# A nanobody against ClpS, round by round

The target was the ATP-dependent Clp protease adaptor protein ClpS from Saccharomonospora.

Target sequence: MTERTARGRWHVDLHHDDVNRYPGMAFVLRHVCGLDKETGVALADEAQRHGTARVLSCDTRDDAERIVAEIQLLGVRATVSVASEDAG

Starting nanobody, numbered sequentially: QVQLVESGGGSVQAGGSLRLSCAASGRTSSDFNMAWFRQAPGKERENVAVIASKEDETYYAESVKGRFTISRDNAKNTVYLQMNSLKPEDTAVYYCAAFNIRFVSGSRGKFERYWGQGTQVTVSS

Structure prediction before any mutation:
Amino acid sequence: MTERTARGRWHVDLHHDDVNRYPGMAFVLRHVCGLDKETGVALADEAQRHGTARVLSCDTRDDAERIVAEIQLLGVRATVSVASEDAG
Amino acid sequence: QVQLVESGGGSVQAGGSLRLSCAASGRTSSDFNMAWFRQAPGKERENVAVIASKEDETYYAESVKGRFTISRDNAKNTVYLQMNSLKPEDTAVYYCAAFNIRFVSGSRGKFERYWGQGTQVTVSS
């Protein structure tokens, strides 16, 4: 049904913040997002260079918001964004 | 289900040390990232230290780095927070937390978080 075509529309973005580091970007990328060390380093570098890095896509807004809440509890600024409407 | 029970809190003079314990039951603590949080009166709860389930990697808030050490004893299913060189600003209720938050694209992910009841630490000058 249409649920499978809606998957990946809700994005989680992490934001670089020189002040708020603990447990920090490294922990979140490696242990919450499940990324290997090399991929986590690449995304942390992207966040440092551009201010933000997109790390996850979720099927529902609730999942994305839950993940963001957990990430922010761990001291990393994160937000939810949605893809532009592209289904018709 | 996971139950977490903190102990070891109390009153100490500045410069002193305390060791907090967090005993887990119901499931093994090594399945979780384990953390200590603290909440001082009138402030938001803040993360102090994390010991990750993967490779027991440790992470600390800048305000406690070098003074506090988190560790895990799997045989006792217990996590510790060794607090040295305590300062009055360390005064707070300390909470143990167990969490397993993992997302795999295309699935709902895993969202587990459990809290202990808290233990008071008071550091007097």

The structures here were computed rather than measured, so read every effect on binding as a prediction.

## The CDR2 and CDR3 contacts

Round 1 tried p.Tyr59Arg/p.Phe111Trp. In the binder's CDR2, Tyr59 had rested against target Pro23, Phe27 and His31 and hydrogen-bonded to His31. In CDR3, Phe111 had lain on target Arg66 and Ile67. The pair was likely an improvement in predicted binding, and it became the working design.

Arg59 still touched target Pro23 and Phe27 and hydrogen-bonded to the Pro23 backbone, while Trp111 kept only target Ile67. Arginine's long reach may have helped, but the whole pose shifted, and neither mutation could be credited alone.

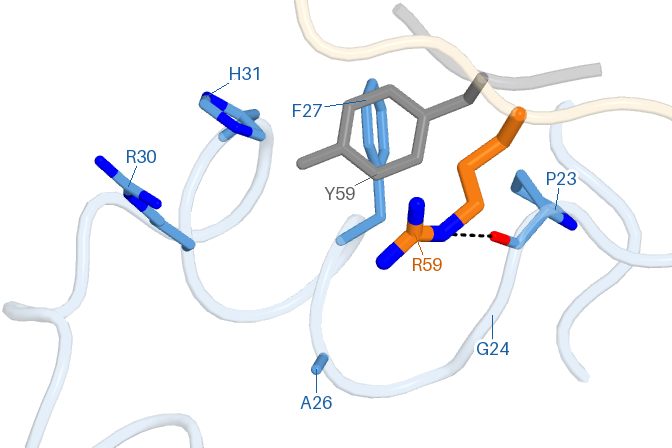
The p.Tyr59Arg site, with the old side chain gray, the new one orange, and target residues including Pro23, Phe27 and His31 blue. Dashes in these pictures mark polar contacts in a single prediction; a bond that most other predictions lack is treated as absent in the text.

Round 2 tried p.Glu57Arg/p.Phe103Met. Binder Glu57 had touched target Phe27, formed a salt bridge with Arg30 and hydrogen-bonded to His31, while binder Phe103 had touched target Cys33. The prediction flagged a possible large affinity loss. No reliable pose emerged, though replacing an acid with a positive charge beside target Arg30 plausibly turned attraction into repulsion.

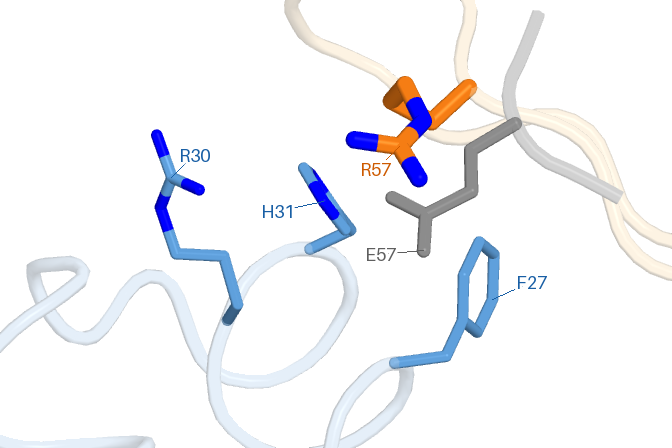
Binder p.Glu57Arg beside target Phe27, Arg30 and His31.

Round 3 introduced p.Val50Leu/p.Arg108Lys. Val50 in CDR2 had sat against target Pro23 and Phe27, and Arg108 in CDR3 had only grazed target Asp63. With these mutations included, the binder was expected to track the working design closely, and they were not kept. Leu50 additionally reached target Leu74 and Lys108 stayed peripheral, while some packing disappeared elsewhere. Both swaps preserved side-chain character, which may explain why so little changed.

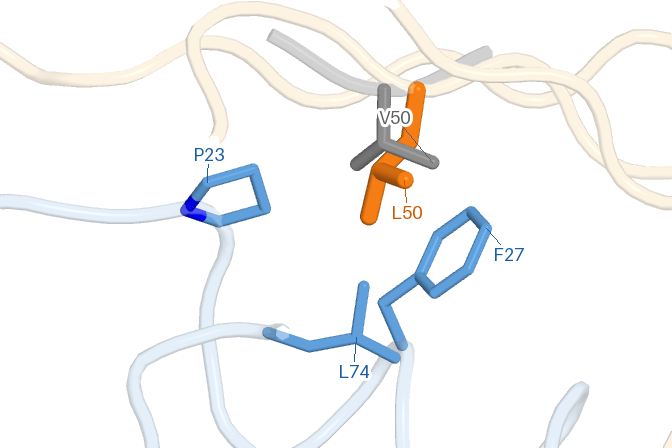
Binder p.Val50Leu among target Pro23, Phe27 and Leu74.

Round 4 tested p.Glu57Asp/p.Arg113Trp. Binder Glu57 had paired with target Arg30, and Arg113 in CDR3 had paired with target Glu70 while leaning on Leu73. Set against the working design, the variant was predicted to bind more weakly. In a shifted pose, Asp57 hydrogen-bonded to target His31 and Trp113 to target Glu70, but both salt bridges were gone. Aspartate was perhaps too short to reach, and tryptophan had no charge to offer.

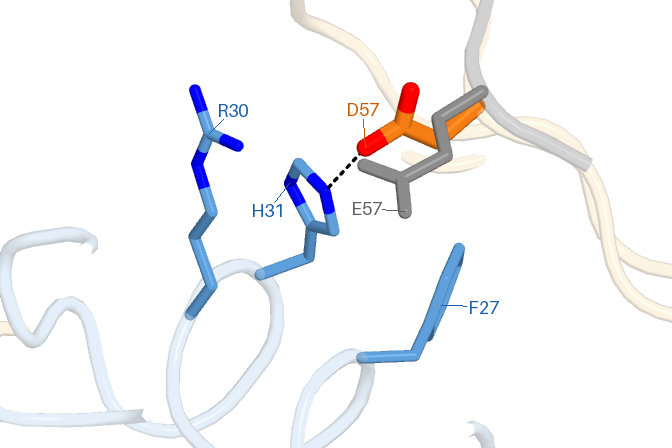
Binder p.Glu57Asp with target Phe27, Arg30 and His31.

Round 5 made p.Val50Arg/p.Gly106Ala. Binder Val50 had contacted target Pro23 and Phe27, and Gly106 in CDR3 had brushed target Arg9 and Asp59. The substitutions sharply reduced predicted affinity. The variant could not be placed with confidence, but burying a long, charged side chain against a nonpolar patch was a plausible cost.

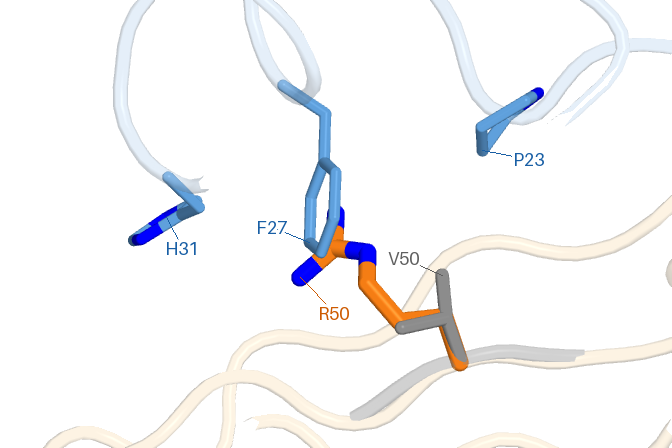
The p.Val50Arg variant laid onto the earlier pose, with target Pro23, Phe27 and His31.

Round 6 combined p.Glu55Asn/p.Phe99Tyr. Glu55 in CDR2 had made its own salt bridge to target Arg30, and Phe99 in CDR3 had rested on target Leu74. The combination was likely a setback for modelled binding. With no dependable pose, the cause stayed open: it could have been the lost charge, a hydroxyl added near a hydrophobic surface, or both.

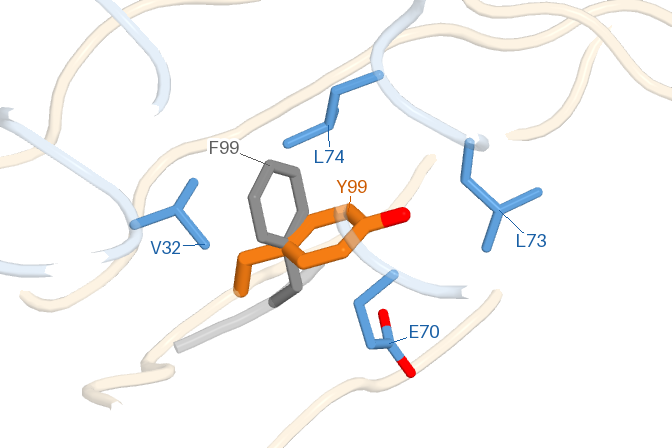
Binder p.Phe99Tyr near target Val32, Glu70, Leu73 and Leu74.

## Target His31 and the surface around Ile67

Round 7 tried p.Asn33Leu/p.Phe103Val. Asn33 in CDR1 had hydrogen-bonded to the backbone of target His31, and binder Phe103 had touched target Cys33. This pair drew a flag for a possible loss of computed affinity. Leu33 settled against target Phe27 and His31, and Val103 against target Leu56 and Ile67. A leucine side chain cannot hydrogen-bond, and the new packing apparently did not repay what was removed.

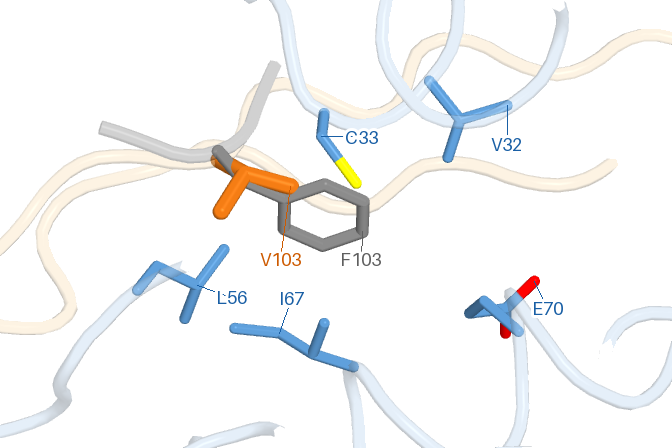
Binder p.Phe103Val with target Val32, Cys33, Leu56 and Ile67.

Round 8 introduced p.Gly109Phe/p.Trp111Leu, both in CDR3. Gly109 had made no lasting contact, and Trp111 had lain on target Ile67. With both mutations present, the binder was predicted to outbind the working design by a wide margin, and they were carried forward.

Phe109 covered target Leu56, Cys58 and Ile67, a hydrophobic patch where a strand meets a helix. Leu111 lay along target Arg66 and Glu70, its backbone hydrogen-bonding to Arg66, and binder Ser107 gained contact with target Cys58. The new ring probably buried surface that glycine could not, perhaps with room made by the smaller leucine, though the two effects were never separated.

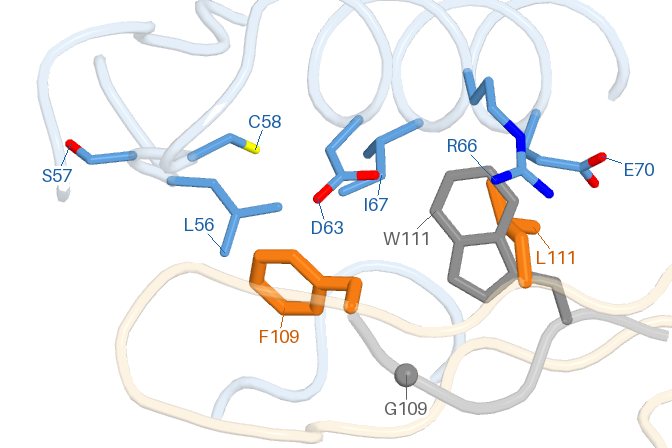
Binder p.Gly109Phe/p.Trp111Leu with target Leu56, Cys58, Arg66, Ile67 and Glu70.

## The stretch from target Pro23 to His31

Round 9 tested p.Glu55Arg/p.Arg59Pro. Binder Glu55 had paired with target Arg30, and binder Arg59 had lain across target Pro23 and Phe27. Compared with the working design, the variant was expected to bind far more weakly. Its pose was uncertain. Arg55 may have repelled target Arg30, and proline may have distorted the binder's backbone.

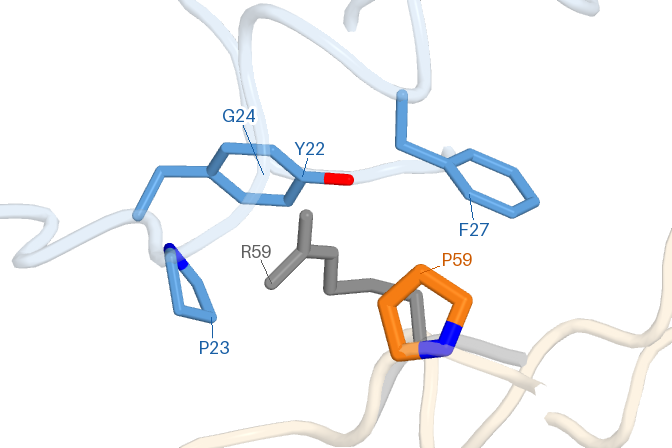
The p.Arg59Pro variant laid onto the earlier pose, with target Tyr22, Pro23 and Phe27.

Round 10 made p.Asn33Val/p.Arg59Trp. Binder Asn33 had bonded to the target His31 backbone, and binder Arg59 had touched target Pro23 and Phe27. These substitutions greatly lowered modelled affinity. Val33 touched target His31 without a hydrogen bond, and Trp59 met target Tyr22 and Pro23 but not Phe27. CDR3 contacts changed too, suggesting a disturbance that spread across the interface.

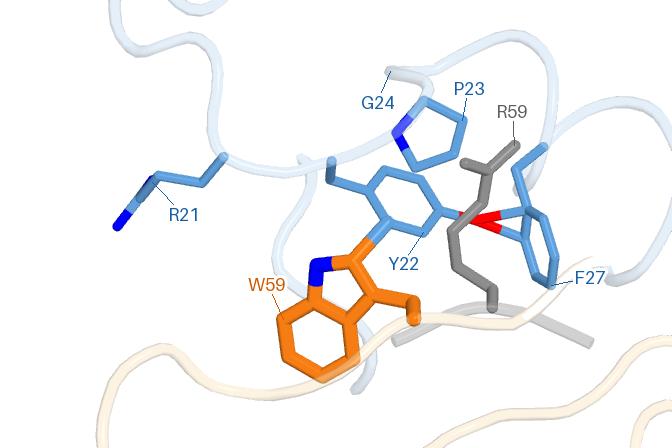
Binder p.Arg59Trp near target Arg21, Tyr22, Pro23 and Phe27.

## The Cys58 strand and the Glu70 helix of the target

Round 11 combined p.Ser107Arg/p.Arg113Trp. Binder Ser107 had touched target Cys58 and shared a backbone-to-backbone hydrogen bond with Asp59, while binder Arg113 had held its salt bridge to target Glu70. By prediction, this was likely a major setback. Arg107 only skimmed target Ser57 and Asp59, and Trp113 again offered a hydrogen bond in place of the salt bridge. A small residue may be needed at 107 for the two backbones to meet.

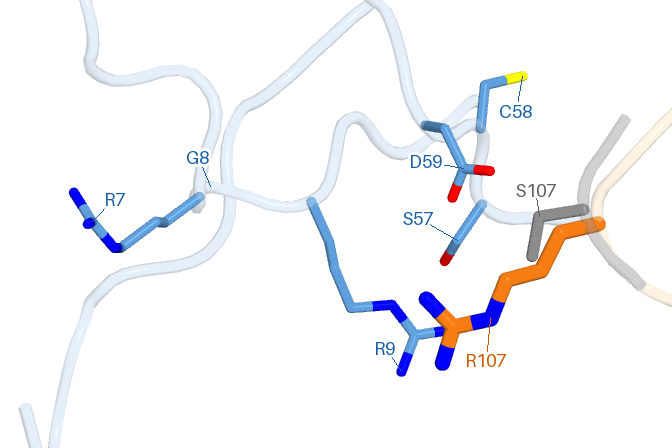
Binder p.Ser107Arg beside target Arg9, Ser57, Cys58 and Asp59.

Round 12 tried p.Asn33Tyr/p.Phe109Tyr. Binder Asn33 had bonded to the target His31 backbone, and binder Phe109 had covered target Leu56, Cys58 and Ile67. The flag here was for a possible steep drop in predicted affinity. Tyr33 gave up the hydrogen bond and lay on target Val32 and Leu74. Tyr109 kept the same partners, so the contacts pointed more toward position 33, although burying a hydroxyl at 109 could also have been costly.

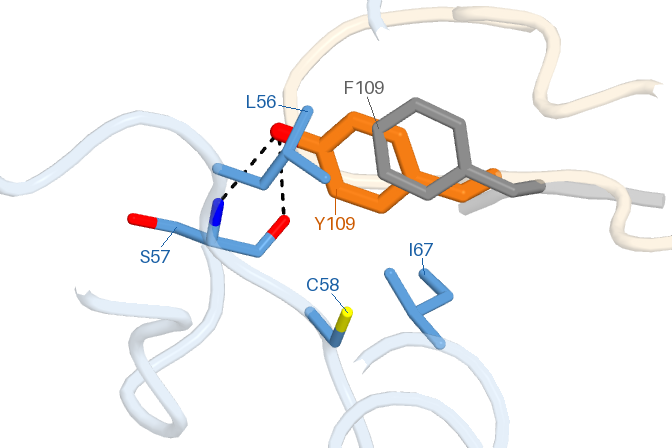
Binder p.Phe109Tyr with target Leu56, Ser57, Cys58 and Ile67.

Round 13 introduced p.Glu57Ser/p.Arg113Thr, at the binder residues that had formed salt bridges with target Arg30 and Glu70, respectively. As long as it carried this pair, the binder was expected to fall far short of the working design. Ser57 hardly reached target Phe27 and His31, and Thr113 made only a hydrogen bond to target Glu70. Short, neutral side chains seemed unable to replace either the charge or the packing.

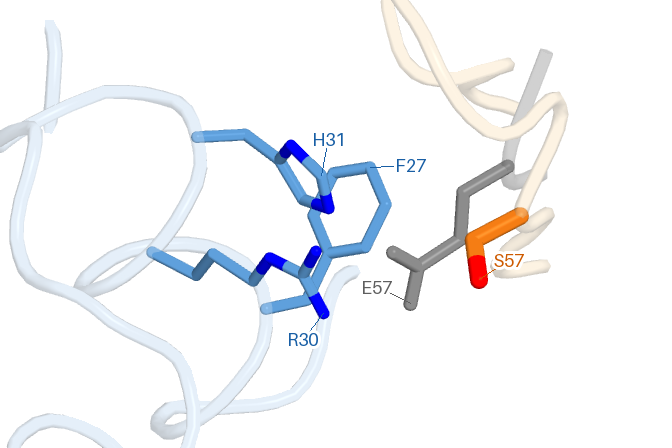
Binder p.Glu57Ser near target Phe27, Arg30 and His31.

Round 14 tested p.Ile101Phe/p.Phe109Thr. Ile101 in CDR3 had touched target Val32 and Ile67, and binder Phe109 had covered target Leu56, Cys58 and Ile67. Next to the working design, the variant's computed binding was much weaker. Phe101 retained only target Val32, and Thr109 just brushed target Asp63 and Ile67. Uncovering the hydrophobic patch was a likely cause, consistent with round 8.

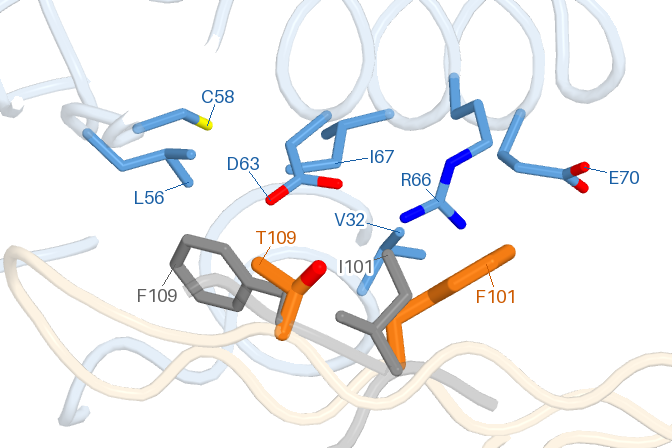
Binder p.Ile101Phe/p.Phe109Thr with target Val32, Leu56, Cys58, Asp63 and Ile67.

Round 15 made p.Phe99Tyr/p.Arg113Thr. Binder Phe99 had rested on target Leu74, and binder Arg113 had engaged target Glu70 and Leu73. The substitutions cut predicted affinity severely, leaving no trustworthy pose to inspect. Losing the positive charge opposite target Glu70 was a reasonable suspect, since every variant without it fared worse.

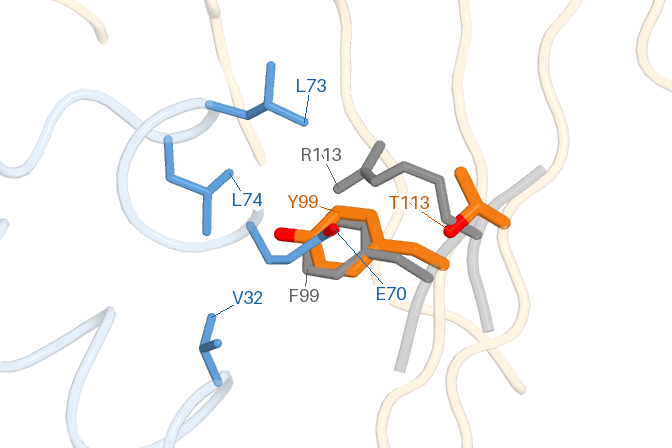
Binder p.Phe99Tyr/p.Arg113Thr with target Val32, Glu70, Leu73 and Leu74.

## The target backbone from His31 to Cys33

Round 16 combined p.Asn33His/p.Gly106Arg. Binder Asn33 had bonded to the target His31 backbone, while binder Gly106 by now had no stable contact. The pair was likely an improvement in modelled binding, and it entered the working design.

His33 kept the hydrogen bond, which leucine, valine and tyrosine had all lost, and also pressed against target His31. Arg106 hydrogen-bonded to the backbone of target Cys33, and binder Arg108 gained a salt bridge with target Asp59. Together these additions presumably outweighed some lost CDR2 packing.

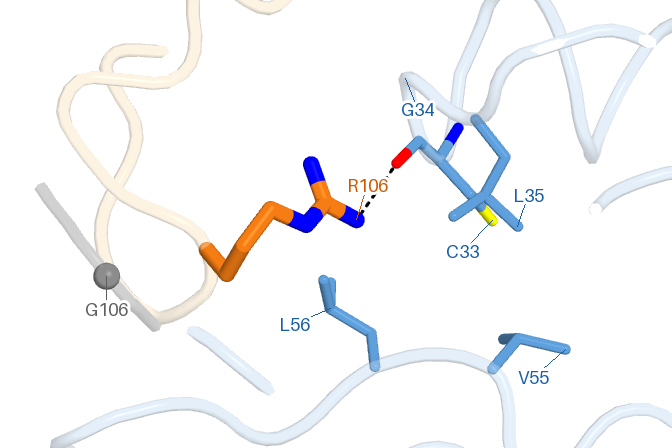
The p.Gly106Arg site, with the old binder laid onto the new pose, beside target Cys33, Gly34, Leu35 and Leu56.

Round 17 tried p.Glu57Val/p.Phe99Tyr. Binder Glu57 had engaged target Phe27, Arg30 and His31, and binder Phe99 had touched target Leu74. The prediction flagged a possible affinity loss, and the pair was dropped. Val57 kept only target Phe27. Tyr99 moved onto target Val32 and Glu70 and hydrogen-bonded to the Val32 backbone, but this apparently did not offset the missing salt bridge and the CDR3 packing lost nearby.

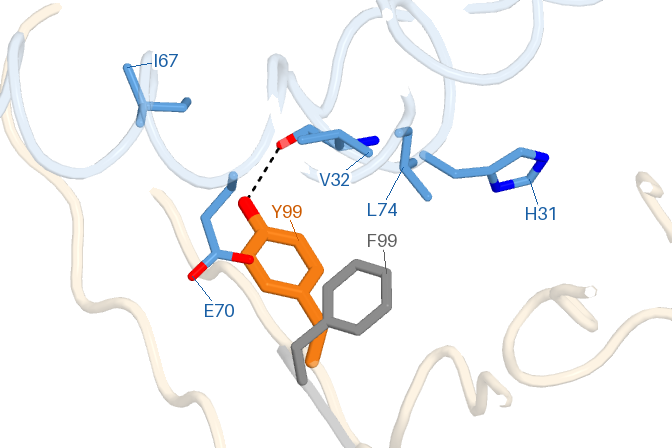
Binder p.Phe99Tyr among target His31, Val32, Glu70 and Leu74.

## The interface as a whole

The best design came from round 16. It differed from the start by p.Asn33His/p.Tyr59Arg/p.Gly106Arg/p.Gly109Phe/p.Phe111Leu and was predicted to bind far better, with a confidently modelled interface.

Final sequence: QVQLVESGGGSVQAGGSLRLSCAASGRTSSDFHMAWFRQAPGKERENVAVIASKEDETRYAESVKGRFTISRDNAKNTVYLQMNSLKPEDTAVYYCAAFNIRFVSRSRFKLERYWGQGTQVTVSS

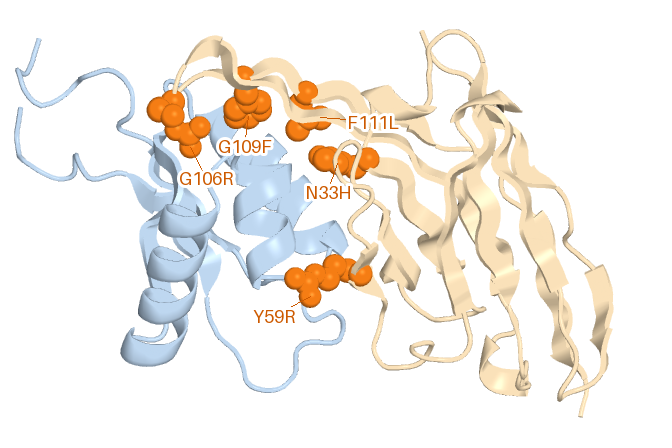
The final complex, with the target pale blue, the binder pale orange and the side chains that differ from the start as orange spheres.

Because mutations always came in pairs, preferences at single positions remained inferences. The predictions favored charged partners for two target helices: binder Glu55 and Glu57 facing target Arg30, and binder Arg113 facing target Glu70. They also favored hydrophobic CDR3 side chains, with Phe109 on the patch around target Ile67, Leu111 alongside, Ile101 on target Val32, Phe103 near target Cys33 and Phe99 on target Leu74. Beside target Phe27, valine or leucine suited binder position 50, and arginine was retained at 59.

Hydrogen bonds to the target backbone completed the favored pattern, through histidine or asparagine at binder position 33, arginine at 106 and the main chain of a small Ser107. The predictions argued against removing or reversing the salt-bridge charges, shortening Glu57, placing a charge at 50, putting proline or tryptophan at 59, adding hydroxyls to the rings at 99 and 109, or shrinking the side chain at 109.